# Side-chain swaps in a minibinder against CheW

This site on CheW, a bacterial chemotaxis protein, poses a mixed chemical problem. Hydrophobic side chains, many of them on strands, lie among glutamates, arginines and exposed backbone groups. A binder has to cover the greasy surface without leaving those polar neighbors short of partners.

Target sequence: MEEYQLVVFRLGKEEYGVDIAKVQEIVRIQEITRIPQAPSFVEGIVNLRGKIIPIVDLKKRFNLEGEEVSERDKRVIVVNVSNQTIGIVVDSVSEIIRISREDIEPPPPIVAGIEAAYIEGVGKIDKRLIILLNIEKILTEKEKEEIKALKVS

Starting binder, 73 residues: MSKELLEEAIRLVNDVIEAIRRRGPGSYENRKRAALRLIDFVDKHDLDKYAGQHGPRFDEAIKMYRITKAIYQ

Predicted complex (target, then binder):
């Protein structure tokens, strides 16, 4: 693909993007039901029209520190990862943009404190730097199995 | 749902897609404006309830409506 349509969101001070093709929907933060003894990367679940969606907090996942964010600004981006549906909690969602592959550079070894393995590239658009997440790699294979166990339970 | 409503929803989502492709001064406002028109139209006619009932082009319009509503509303 020569271009991406990205949903642009914030974690702390940095802007991130995820390919809209991986996004099923975006919802406001609702009551997250905690699951006793869930893996530490799982905040809990939400019931979205009868579908149970495990929730992952990317700021915790990436050990990011950030400014306090109003709960009204937070969103859950519902994404498909290896045929798993999960929700990722983000500080805000700002827009959808188009970026060409020509504007995407390979990630440095670490960007924004995040290992390059989680990052597809870094895009420059209108004097902004947008960190393109590799959504398929934000969970390890072990973590993907742990998510499957939660949905079955 | 009427054919006229379906065709207008598709036209409005195409406007959003075209606005996303533009760069430069005012492009953010143009993207937001196109999105708000789609949102207002879908809300006014309660079209979200027809998701999955009128084919993949309508489903793309509803997906864009849901995403942009979460961004701008």

The structures were computed rather than measured, so every effect on binding is a prediction.

In the starting model, the binder's third helix laid Met64, Ile67, Ala70 and Ile71 across a patch that included target Ile20, Val23, Ile26, Val93 and Ile96. Its first two helices met the target strand from Glu95 to Arg98. Each design was compared with the reference, the best sequence up to that point.

## Design 1: Lys63Ile

With Lys63Ile, the binder was predicted to hold the target far less firmly. Binder Lys63, on helix 3, had donated hydrogen bonds to the backbone of target Ile20 and Val23. An isoleucine side chain has no donor, which probably explains the loss, although this variant could not be placed reliably enough to read its contacts.

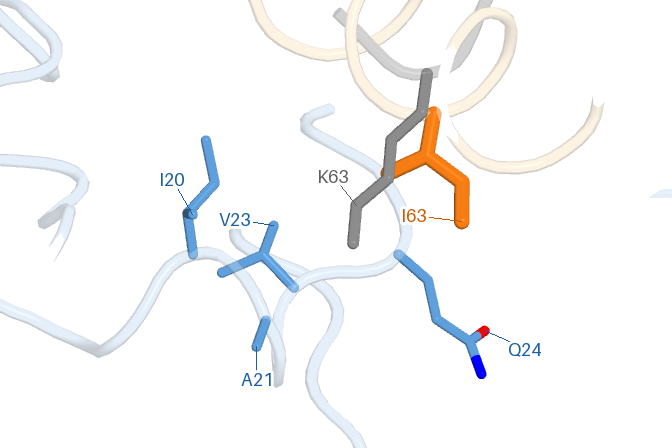
Lys63Ile is shown with the old side chain gray, the new one orange, and target Ile20, Ala21, Val23 and Gln24 blue. Dashes in these pictures mark polar contacts in a single prediction; the text follows the consensus of the predictions, so the two can differ.

## Design 2: Arg21Tyr

The binder was changed by Arg21Tyr, with no net effect on predicted binding. On helix 1, binder Arg21 had rested against target Arg98, bringing like charges together. Tyrosine kept the contact without the charge, but binder Arg23 lost its hydrogen bond to the backbone of target Arg98. The effects may have cancelled, and the swap was not kept.

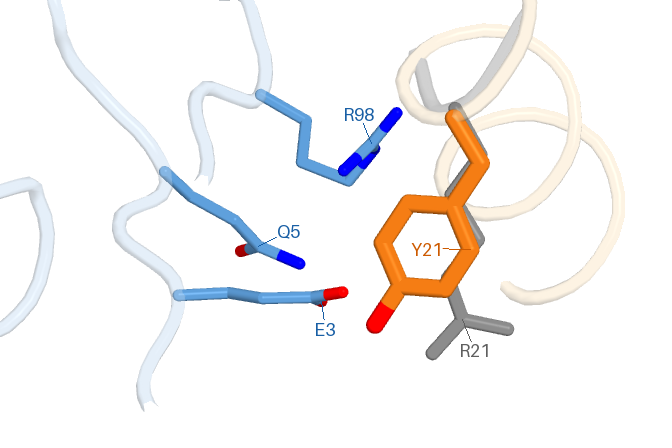
Arg21Tyr is shown with target Glu3, Gln5 and Arg98.

## Design 3: Gly24Asp

As I read the prediction, Gly24Asp was a gain for binding. Binder Gly24, in the loop after helix 1, had only grazed target Asp126, and the aspartate found no lasting partner on the target. The contacts do not explain the gain. This design became the reference.

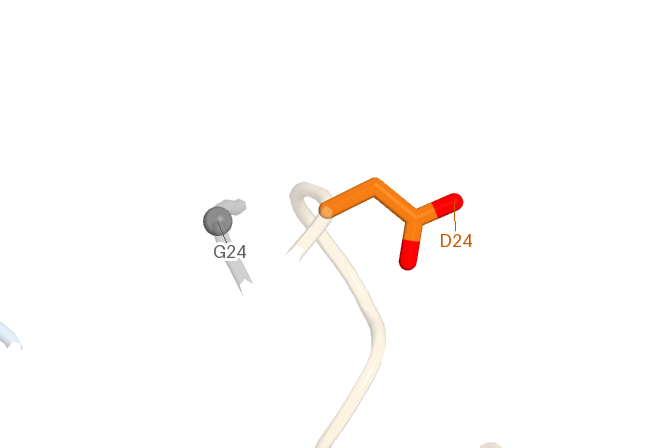
Gly24Asp is shown with no target residue near enough to draw.

## Design 4: Arg66Ala

Judged against the reference, the Arg66Ala variant's modeled hold was looser. Binder Arg66, on helix 3, had sat near target Arg49, whereas alanine made no steady contact. Removing a like charge might have seemed helpful, so arginine presumably offered something in return, perhaps attraction to nearby target Glu25.

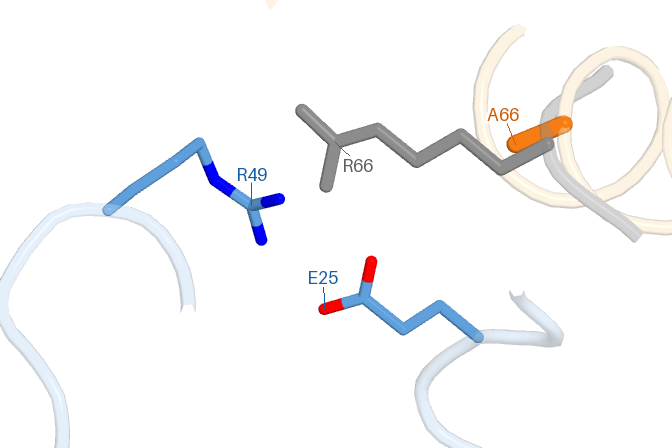
Arg66Ala is shown with target Glu25 and Arg49.

## Design 5: Ile20Trp

Under Ile20Trp, predicted binding was worse. The binder's Ile20, on helix 1, had nestled against target Ile96, Ile97 and Arg98. Tryptophan kept Ile96 but traded the others for target Gln5. Its broad ring may have fitted this strand less well than a compact, branched side chain.

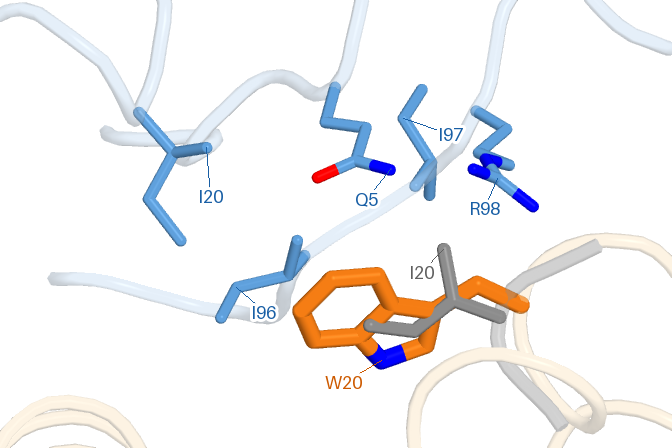
Binder Ile20Trp is shown with target Gln5, Ile20, Ile96, Ile97 and Arg98.

## Design 6: Arg23Pro

With Arg23Pro, the modeled binder held the target about as firmly. Binder Arg23, a loop residue, had formed a salt bridge with target Asp103 and touched Ile125, while lying near the target's positive Arg98. Proline gave up attraction and repulsion alike, suggesting that their sum was small. The reference stayed.

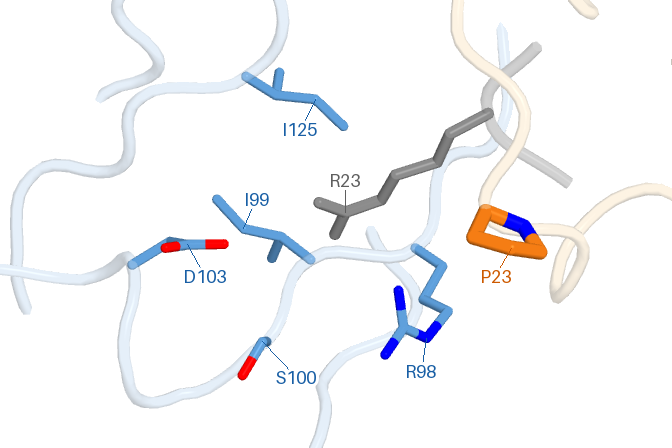
Arg23Pro is shown with target Arg98, Ile99, Ser100, Asp103 and Ile125.

## Design 7: Arg66Tyr

The binder was changed by Arg66Tyr, and a large impairment of predicted binding followed. Tyrosine removed the like-charge pairing with target Arg49 and leaned against target Glu25. A neutral ring was probably a poor substitute for a positive group beside that carboxylate.

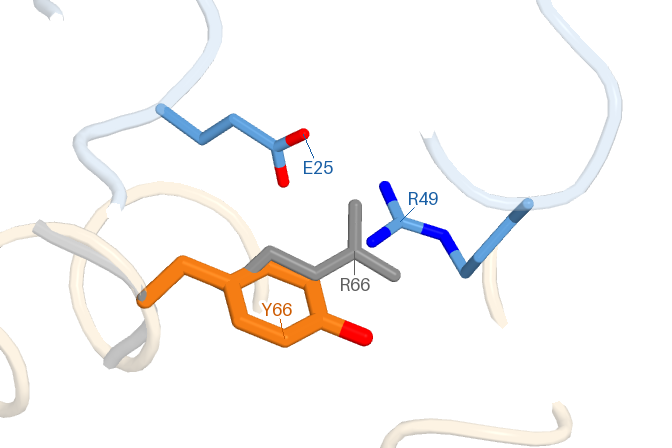
Arg66Tyr is shown with target Glu25 and Arg49.

## Design 8: Gln73Ile

The way I see it, Gln73Ile was a non-event for computed binding. The binder's last residue hydrogen-bonded to target Arg28 through its own backbone, so isoleucine could do the same. Binder Arg31 gained a hydrogen bond to the backbone of target Ile96 without evident benefit, and the swap was not kept.

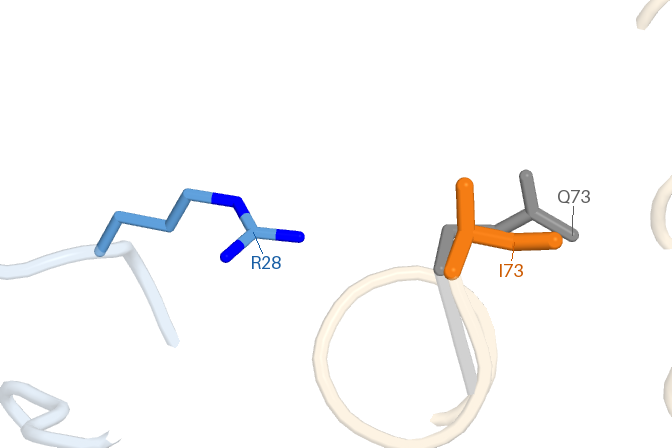
Gln73Ile is shown with target Arg28.

## Design 9: Arg31Phe

Against the reference, the Arg31Phe variant's predicted hold was far looser. Binder Arg31, on helix 2, had made a salt bridge with target Glu95, whereas phenylalanine lay against target Ile96. Binder Tyr28 also lost touch with Glu95, binder Ile20 shifted from target Ile97 to Gln5, and the backbone of binder Arg21 gained a hydrogen bond to target Arg98. The new contacts apparently could not repay the cost of leaving the glutamate without its partners.

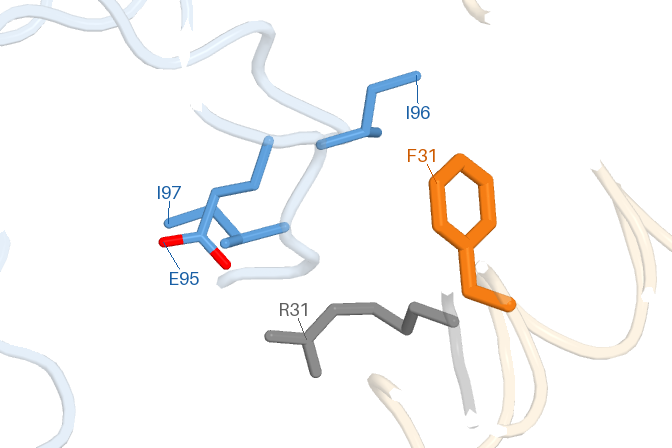
Arg31Phe is shown with target Glu95, Ile96 and Ile97.

## Design 10: Arg66Lys

Under Arg66Lys, computed binding was worse. Lysine kept the positive charge and, like arginine, sat near target Arg49, so the contacts do not separate them. Charge alone seemed insufficient. Arginine's longer reach or its flat guanidinium group may have mattered.

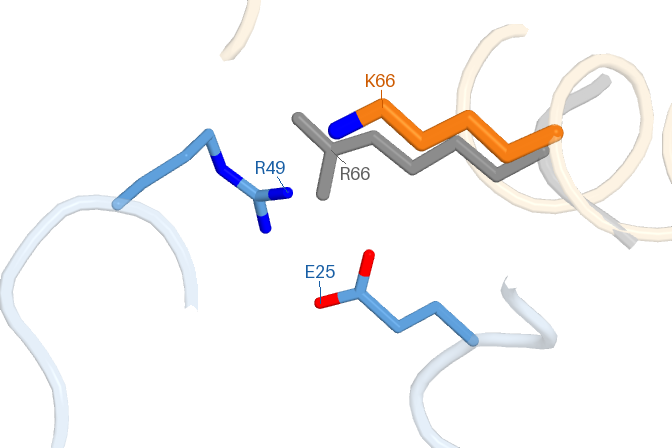
Arg66Lys is shown with target Glu25 and Arg49.

## Design 11: Ile20Ala

With Ile20Ala, the binder was predicted to hold the target less firmly. Alanine still touched target Ile97 and Arg98 and added a backbone-to-backbone hydrogen bond with Arg98, which binder Ile17 now also contacted. However, it no longer reached target Ile96, and the lost hydrophobic cover probably outweighed the additions.

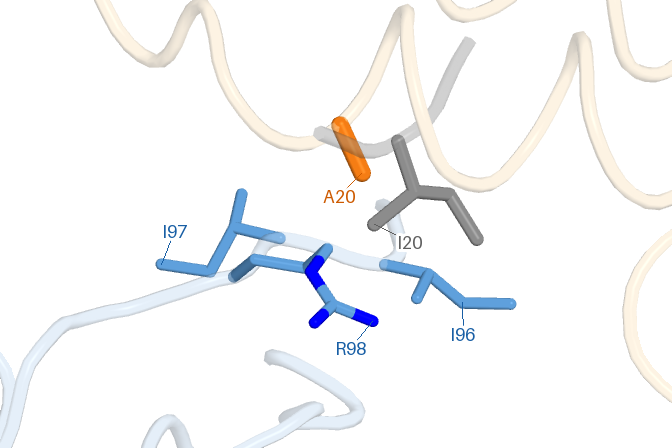
Binder Ile20Ala is shown with target Ile96, Ile97 and Arg98.

## Design 12: Ile17Gln

The binder was changed by Ile17Gln, and what followed was enhanced binding in the prediction. On helix 1, binder Ile17 had only brushed target Gln5. Glutamine hydrogen-bonded to it, plausibly because one amide complements another.

Elsewhere, the backbone of binder Arg21 gained a hydrogen bond to target Arg98, binder Met64 reached target Ile96, and binder Arg23 lost its salt bridge with target Asp103. This design, carrying Gly24Asp and Ile17Gln, became the reference.

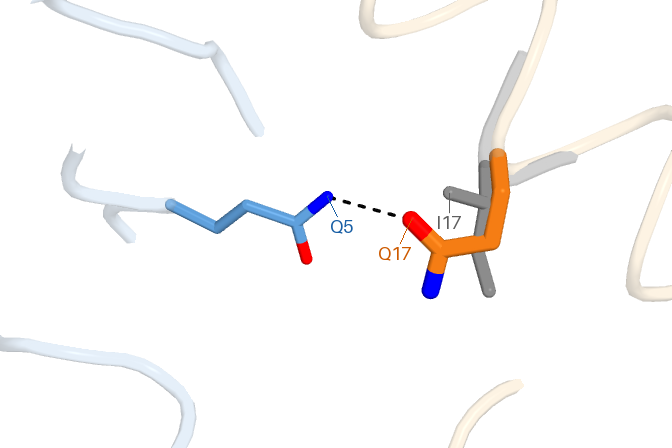
Ile17Gln is shown with target Gln5.

## Design 13: Ile20Val

As I read the model, Ile20Val was a loss for binding. Valine kept isoleucine's partners, target Ile96, Ile97 and Arg98, and added a backbone-to-backbone hydrogen bond with Arg98. Binder Gln17 also bonded to that arginine, and binder Arg23 regained target Asp103. Against this, binder Arg21 exchanged its hydrogen bond to Arg98 for a like-charge approach, and binder Ile67 lost target Val23. A side chain shorter by one carbon may have subtly reseated the binder.

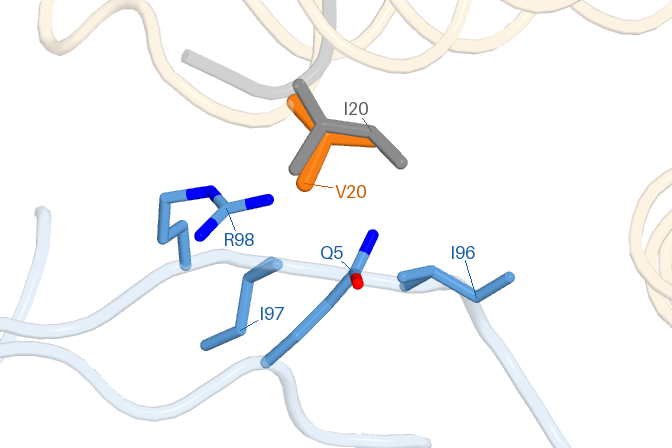
Binder Ile20Val is shown with target Gln5, Ile96, Ile97 and Arg98.

## Design 14: Ile20Trp alongside Gln17

Judged against the reference, now bearing Gln17, the Ile20Trp variant's computed hold was far looser. Tryptophan again met target Gln5 and Ile96 while giving up Ile97 and Arg98. This time binder Gln17 lost its bond to Gln5, and binder Met64 left Ile96. Binder Arg21 lost its bond to target Arg98 and brought its charge close instead. The ring may have crowded the glutamine away, which would explain why the same swap cost more here.

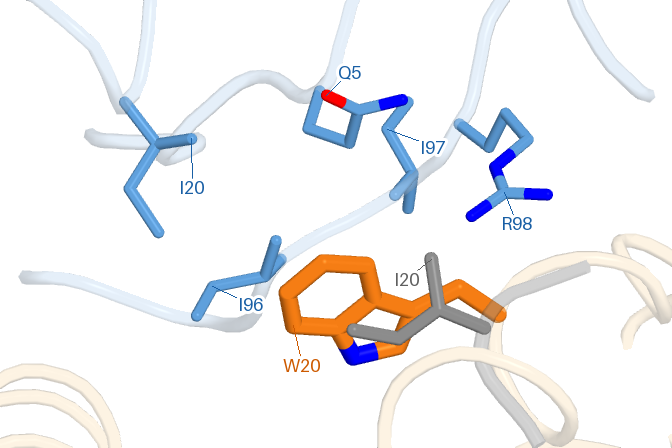
Binder Ile20Trp is shown with target Gln5, Ile20, Ile96, Ile97 and Arg98.

## Design 15: Arg66Tyr alongside Gln17

Under Arg66Tyr, predicted binding was again far worse. In this reference, binder Arg66 lay against target Glu25 and formed a salt bridge with it, though still near target Arg49. Tyrosine held no lasting contact. A favorable arginine–glutamate pairing would fit the losses with alanine and tyrosine, and with lysine too if its geometry suited that pairing less well.

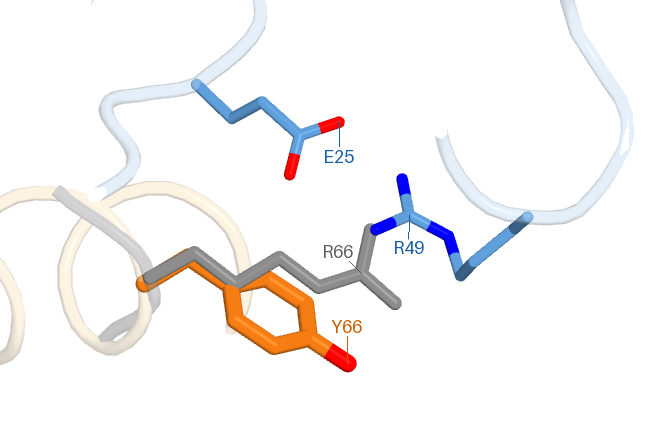
Arg66Tyr is shown with target Glu25 and Arg49.

## Design 16: Lys63Arg

With Lys63Arg, the binder was predicted to hold the target more firmly. Arginine preserved lysine's hydrogen bonds to the backbone of target Ile20 and Val23. Along helix 3, binder Met64, Ile67 and Ile71 gained contact with target Ile20, Glu25 and Ile26, respectively. Binder Ile20 and Arg21 stopped pressing against target Arg98, and binder Arg23 left target Ile125. The longer donor may have let helix 3 settle better, and the swap was kept.

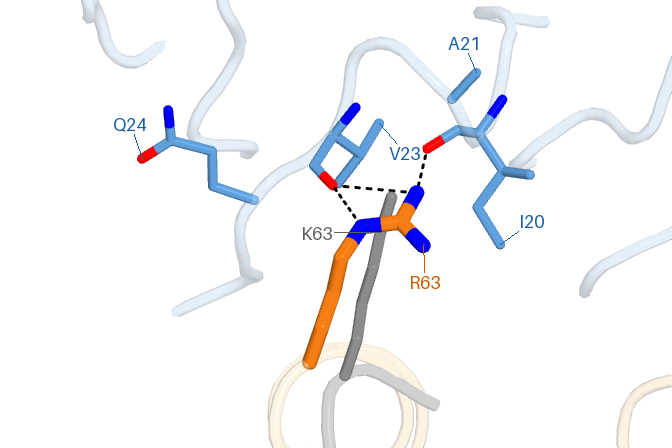
Lys63Arg is shown with target Ile20, Ala21, Val23 and Gln24.

## Ile17Gln, Gly24Asp and Lys63Arg together

Design 16 carried these three swaps and was the best overall, with predicted binding far better than the start and a confidently modeled interface.

Final sequence: MSKELLEEAIRLVNDVQEAIRRRDPGSYENRKRAALRLIDFVDKHDLDKYAGQHGPRFDEAIRMYRITKAIYQ

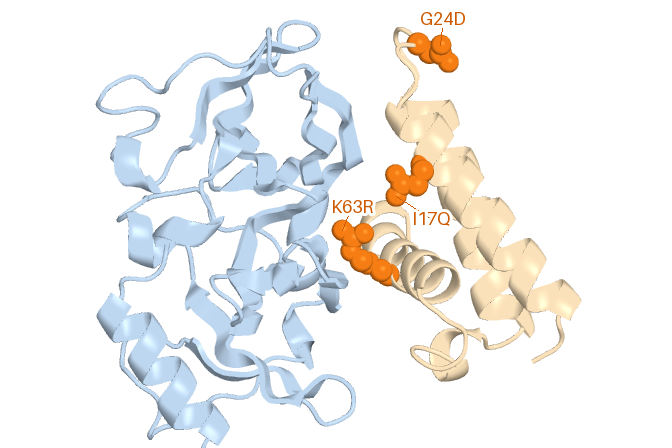
The whole complex is shown with the target pale blue, the binder pale orange, and the Ile17Gln, Gly24Asp and Lys63Arg side chains as orange spheres.

## What CheW wants from a binder

The predictions favored a hydrophobic face on helix 3, formed by binder Met64, Ile67, Ala70 and Ile71 (none of which was varied), bordered by arginines. Binder Arg63 served the backbone of target Ile20 and Val23, binder Arg31 paired with target Glu95, and binder Arg66 lay beside target Glu25. Every uncharged replacement tried at these three positions weakened predicted binding, and arginine outranked lysine at both 63 and 66.

At binder position 20, the models preferred isoleucine against target Ile96 over smaller or bulkier side chains. Shape probably mattered more than the list of partners, since the final isoleucine touched target Gln5 and Ile96 just as tryptophan had. Glutamine was favored at binder position 17, although its bond to target Gln5 was not among the final steady contacts, and aspartate was favored at 24 for reasons unexplained. Binder positions 21, 23 and 73 each tolerated the one swap tried.

The predictions argued against resizing binder Ile20, replacing a salt bridge with an aromatic ring, or removing an arginine merely because a like charge sat nearby.